# Substitutions in a minibinder against a CheX-like protein

The target is a chemotaxis phosphatase CheX-like domain-containing protein from a Deltaproteobacteria bacterium. Its site spans helices and loops, mixing hydrophobic side chains with charged, mostly acidic ones.

Target sequence: MSLRNSWGRNFQGMRDLIRQIFPEIMEKMFFMVPEELEGGTLMPRGDFVAEITLQGEREITVRILVPESLASAMAKNLLPDEEPSGERLKDILKELANMLGGNLIVSLGSGWKLGLPRVYEGVEAFGLIGGIEPALEYDIDGEPLAIYLEE

Starting 70-residue binder: SVNWDVSGLEGIFDVDLVHRTDRKLREIREAFHREYGGDPRLEKEMLKASLRALKDDYFAQARAIKAANQ

Modelled complex:
Amino acid sequence: MSLRNSWGRNFQGMRDLIRQIFPEIMEKMFFMVPEELEGGTLMPRGDFVAEITLQGEREITVRILVPESLASAMAKNLLPDEEPSGERLKDILKELANMLGGNLIVSLGSGWKLGLPRVYEGVEAFGLIGGIEPALEYDIDGEPLAIYLEE
Amino acid sequence: SVNWDVSGLEGIFDVDLVHRTDRKLREIREAFHREYGGDPRLEKEMLKASLRALKDDYFAQARAIKAANQ
Repeated sequence: MSLRNSWGRNFQGMRDLIRQIFPEIMEKMFFMVPEELEGGTLMPRGDFVAEITLQGEREITVRILVPESLASAMAKNLLPDEEPSGERLKDILKELANMLGGNLIVSLGSGWKLGLPRVYEGVEAFGLIGGIEPALEYDIDGEPLAIYLEE
Repeated sequence: SVNWDVSGLEGIFDVDLVHRTDRKLREIREAFHREYGGDPRLEKEMLKASLRALKDDYFAQARAIKAANQ
């Protein structure tokens, strides 16, 4: 299913903004280089869904599907001598969503507000992205990451 | 560029270290583009190696700051 009909240029614009912003976040905060995949993966592997809303003339939901192994590697790149807890993984993923959403808001301009980030796991996480095609897919150190856009 | 609002992770990040790392990474990218800009695969491989070195430097500095505060 494509979410492009009434949104075509907006989703294309949002995808282009994410292409600029998301790799810099991963590189500068987590020391990881995302490599964009050609797409078309139905139900990519993942364990957490980080979510944040962009609230303006309409509401856009950004979701990031992240495997636990990748979330753990991200946390270990921030916490040099600690084994990350599950709560710490969720906190880090909330900040990833907040940074991505916050930078998207800056580019969207005045009249847009950022919602609070949330992280889901298990069947609840898959219920949020099930049946939706990812807007962007990445490989990060051999692990997949998918980004979704929904209105 | 990316707006660094890391207030939610203040206990994890030293803002001065993040800014120094960001500045260094930008310098490295500019230099890599000038020297290797005709070969995108080589640019990416060199970027990955540089990020590993920056991470090691970040860890060394973060550990030194933690030790000084104990």

All structures and outcomes here are computed, not measured. Each trial modifies the reference, the best design so far. Substituted residues belong to the binder, and the partners they touch belong to the target.

1. K55, in binder helix 2, rests against target F31 and N77. Does K55I lose affinity? Result: Yes, predicted affinity falls, and the reference stays. The variant cannot be placed reliably. Branched isoleucine may lack lysine's reach or polar tip.

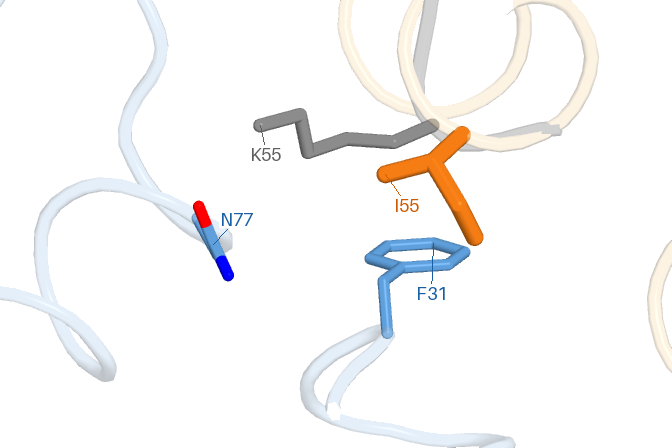
K55I overlaid on the earlier pose near target F31 and N77, with the old side chain gray, the new orange and target residues blue. These views use one predicted model apiece and draw its polar contacts as dashes; the text follows the consensus of the predictions, so the two can differ.

2. Nearby L51 touches target E27 and F31. Does L51W with K55I bind more tightly or more loosely than the reference? Result: More loosely, by prediction, so neither is kept. Placement is again uncertain. Since K55I hurts alone, tryptophan's effect is unknown.

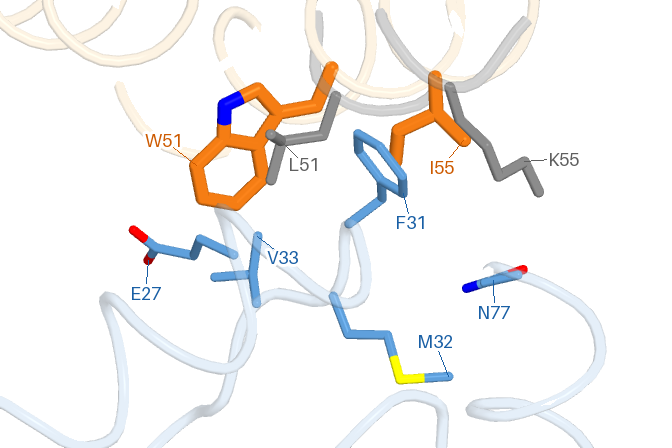
L51W and K55I overlaid on the earlier pose near target E27, F31, M32, V33 and N77.

3. F59, in helix 2, lies against target N77 and P80. Should F59Q go forward? Result: Yes; it boosts predicted binding and joins the reference. Glutamine retains P80 and hydrogen-bonds to the N77 backbone, probably satisfying a polar group that phenylalanine cannot.

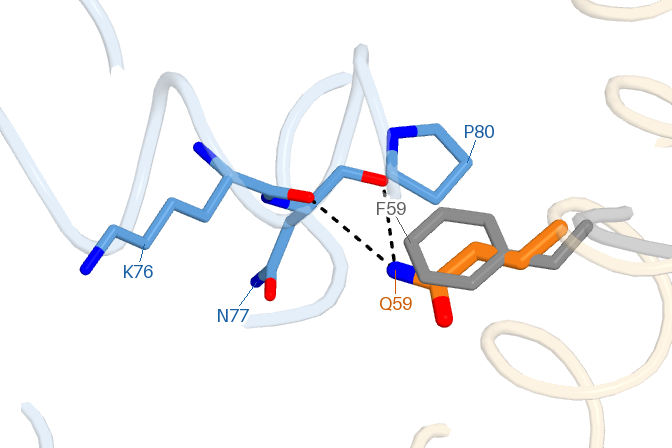
F59Q beside target K76, N77 and P80.

4. In the binder's opening loop, W4 touches target K28, M29 and M99, while F13 touches M29 and L78. Is W4L with F13I an improvement or a liability? Result: A large predicted improvement, and both are kept. L4 retains K28, I13 meets L78 and L79, and binder V2 gains a backbone hydrogen bond to K28. Smaller side chains may let the loop settle better, though neither substitution is tested alone.

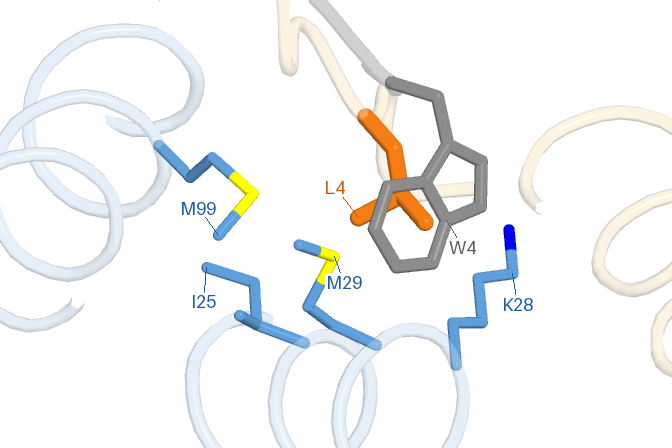
W4L among target I25, K28, M29 and M99.

5. Terminal S1 grazes target E24 and K28. Y58, in helix 2, contacts F31 and L78 and hydrogen-bonds to the L78 backbone. How does affinity change with S1R and Y58I? Result: Predicted affinity falls sharply, and both are dropped. No dependable pose emerges. Losing tyrosine's ring and hydroxyl is a plausible cause, but arginine may contribute.

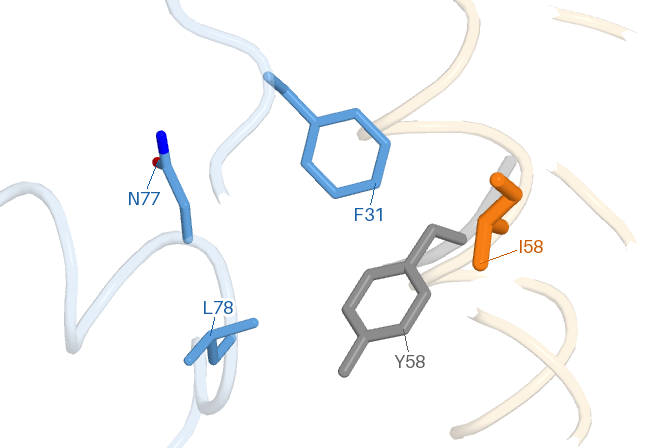
Y58I near target F31, N77 and L78.

6. Loop residue N3 makes a backbone hydrogen bond to target N103. Does N3H improve, impair or maintain binding? Result: Predicted binding is maintained, and N3 stays. Histidine makes the same bond, presumably because the main chain does the work.

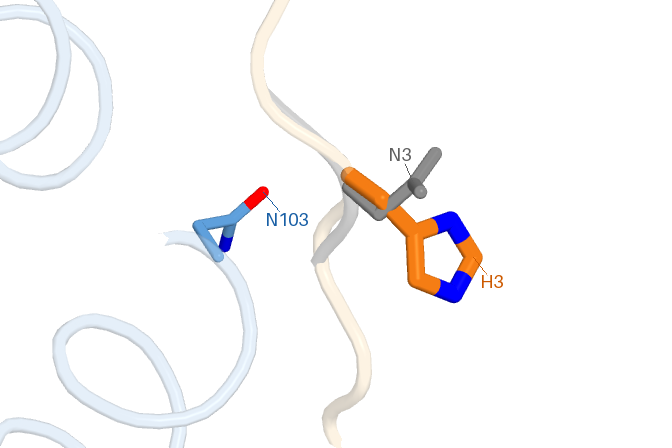
N3H beside target N103.

7. S1 brushes target E24 and K28; in helix 2, L51 touches E27 and F31, and A62 touches P80. Do S1F, L51F and A62S together lose affinity? Result: Yes, the predicted loss is large, and none is kept. F1 only skims the target, S62 retains P80, and F51 trades F31 for V33. The larger ring may fit poorly beside F31, though the blame cannot be isolated.

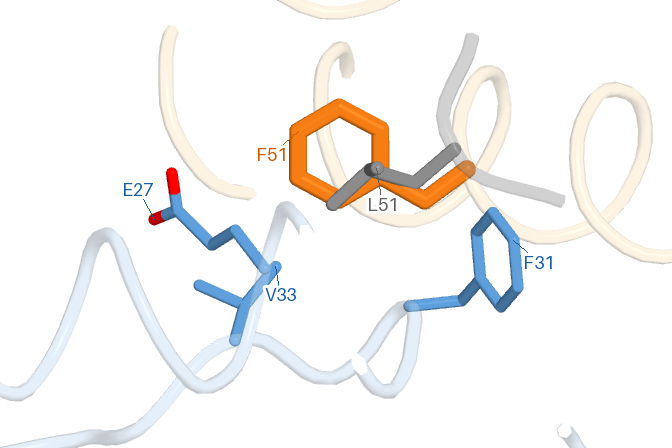
L51F beside target E27, F31 and V33.

8. In helix 1, D22 forms a salt bridge with target K28, and L25 touches E27 and K28. Does D22G with L25Y bind more tightly or more loosely? Result: More tightly, by prediction, and both enter the reference. Glycine gives up the bridge, while Y25 keeps leucine's partners, reaches E24 and hydrogen-bonds to E27. Tyrosine's added contacts may outweigh the loss.

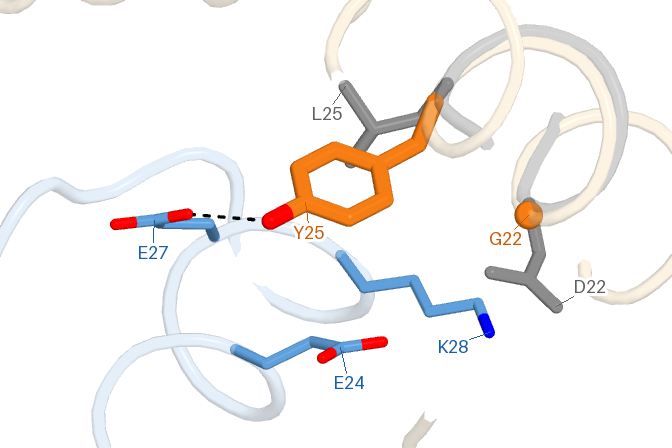
L25Y and D22G near target E24, E27 and K28.

9. R29, in helix 1, pairs with target E27. Q59 bonds to the N77 backbone, and R63, also in helix 2, touches P80 and pairs with D81. Should R29Y, Q59N and R63H go forward? Result: No; together they undermine predicted binding. Y29 finds no stable partner, the shorter N59 loses the backbone bond, and H63 replaces a salt bridge with a hydrogen bond to D81. Lost charge and reach are likely causes.

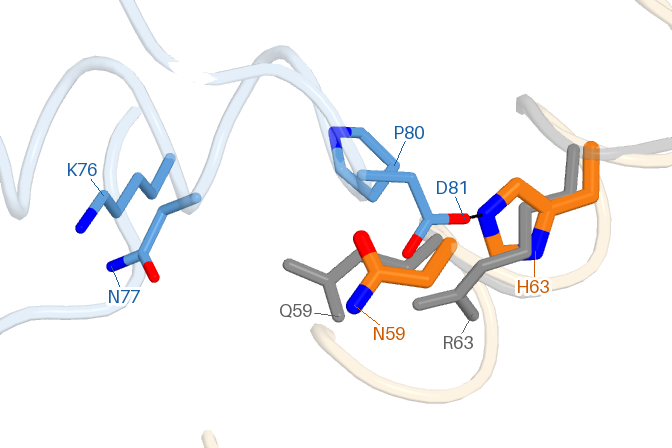
R63H and Q59N beside target K76, N77, P80 and D81.

10. N3 bonds to target N103, while K44, in helix 2, now only grazes V33 and E35. Is N3R with K44R an improvement or a liability? Result: Neither; the pair is predicted to be neutral and is left out. R3 keeps the backbone bond. R44 pairs with E35 and bonds to the V33 and P34 backbones, so the contacts do not explain the lack of gain.

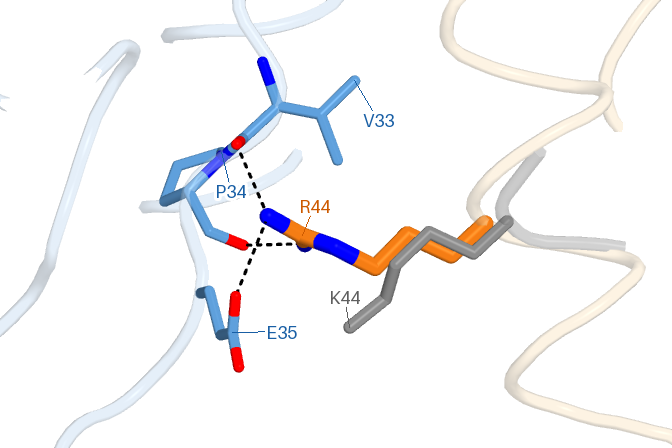
K44R near target V33, P34 and E35.

11. Loop residue V2 touches target I21, E24 and N103, with backbone bonds to E24 and K28. How does affinity respond to V2I? Result: Predicted affinity holds steady, and valine stays. Isoleucine preserves these contacts and adds I25, suggesting that valine is already large enough.

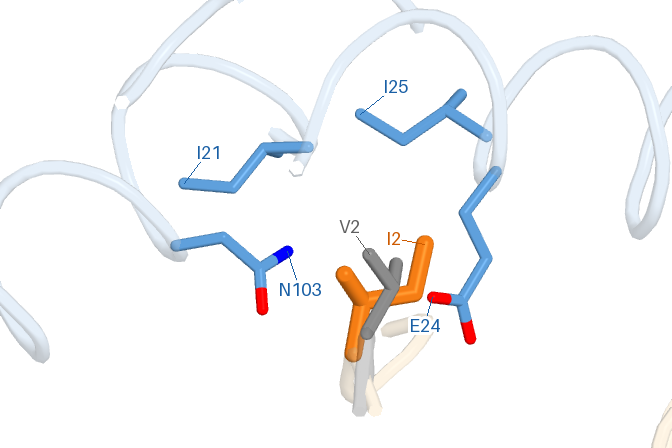
V2I among target I21, E24, I25 and N103.

12. In helix 1, R26 sits near target K28, while binder E27 and F32 have no lasting target contact. Do R26D, E27A and F32L improve, impair or maintain binding? Result: Predicted binding improves, and all three are kept. D26 forms a salt bridge with K28, despite nearby target E24, and binder S1 gains a hydrogen bond to K28. Turning repulsion into attraction probably helps, although A27 and L32, still without partners, could act indirectly.

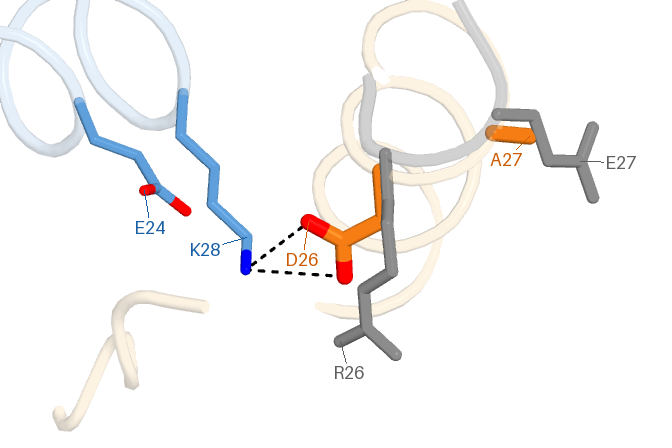
R26D and E27A with target E24 and K28.

13. K55 touches target F31 and N77, and Y58 holds F31 and L78. Does K55R with Y58E lose affinity? Result: Yes, predicted affinity drops, and the reference stands. R55 keeps both partners, but E58 loses L78, and binder A62 and R63 lose P80. As in trial 5, removing tyrosine is the suspected cause, though never tested alone.

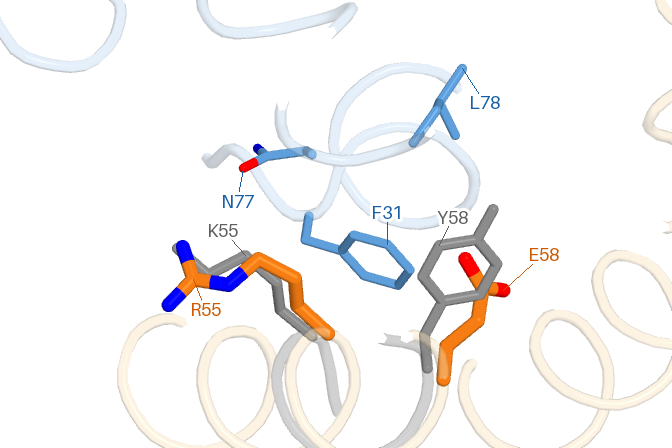
Y58E and K55R beside target F31, N77 and L78.

14. Loop residue D5 lies near target E95, Y25 touches E24, E27 and K28, and L54, in helix 2, touches F31. Do D5P, Y25R and L54F tighten or loosen binding? Result: Predicted binding loosens, and none is kept. P5 removes a like-charge pairing, R25 forms salt bridges with E24 and E27, and F54 retains F31. However, binder L4 loses M29 and I13 loses L79, so disturbed loop packing may outweigh the electrostatic gains.

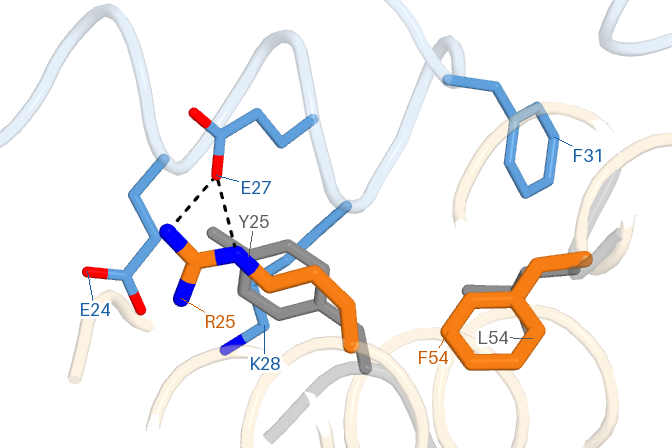
Y25R and L54F near target E24, E27, K28 and F31.

15. N3 bonds to target N103, I13 touches L79, and K44 now touches V33 and pairs with E35. Should N3R, I13V and K44R go forward? Result: They are optional; predicted binding is about the same, and the reference stays. R3 keeps its bond, V13 shifts to L78, and R44 bonds to the P34 backbone. Binder positions 44 and 48 lose their bridges to E35, which may therefore matter little.

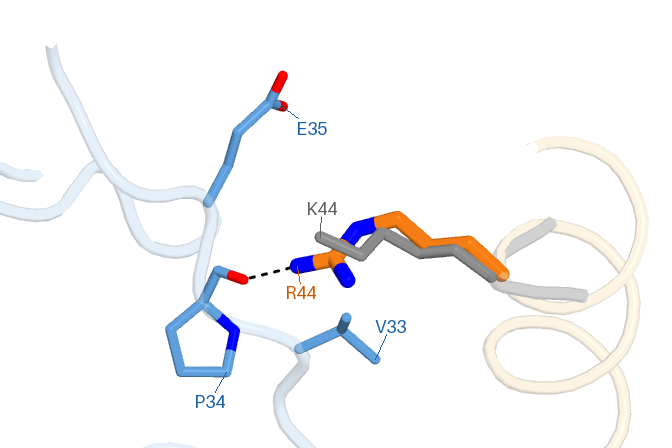
K44R beside target V33, P34 and E35.

16. D26 pairs with target K28, while N3 and K44 hold the partners just described. Is D26E with N3R and K44R an improvement or a liability? Result: Neither; the predicted effect is neutral, and none is adopted. R3 retains N103, and R44 pairs with E35 as binder K48 lets go. E26 still bridges to K28, suggesting that either acid serves.

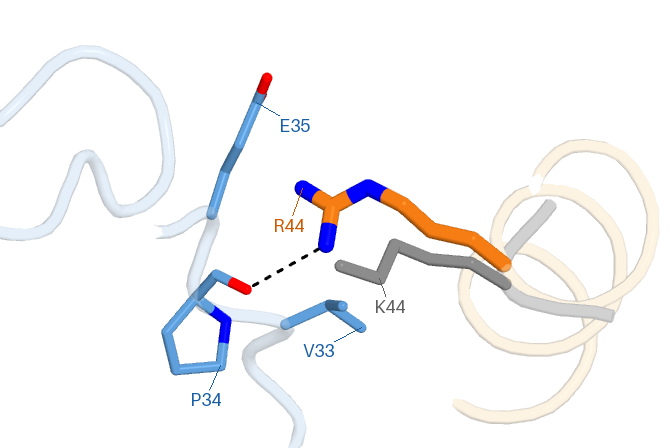
K44R with target V33, P34 and E35.

The best design comes from trial 12 and is predicted to bind far better than the start. It carries W4L, F13I, D22G, L25Y, R26D, E27A, F32L and F59Q.

Final sequence: SVNLDVSGLEGIIDVDLVHRTGRKYDAIREALHREYGGDPRLEKEMLKASLRALKDDYQAQARAIKAANQ

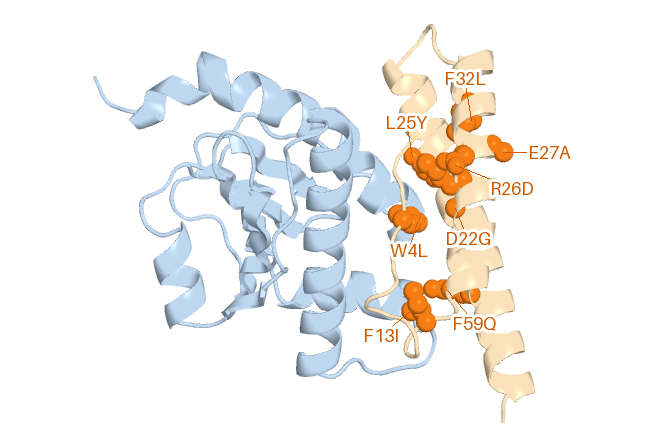
The final complex, with the target pale blue, the binder pale orange and side chains that differ from the start as orange spheres.

What does this target want from a binder? In the opening loop, the predictions favor aliphatic side chains at 2, 4 and 13, alongside backbone hydrogen bonds from 2 and 3. In helix 1, they favor tyrosine at 25 and arginine at 29 facing target E27, with an acid at 26 facing K28. In helix 2, they favor L51, K55 and Y58 around target F31, glutamine at 59 for the N77 backbone, and arginine at 63 for D81. Most of these preferences are inferred from grouped substitutions.

The predictions disfavor isoleucine at 55, and combinations that put aromatic rings at 51, replace Y58 or shorten the polar side chains at 59 and 63. Arginines at 3 and 44 are tolerated but bring no predicted gain.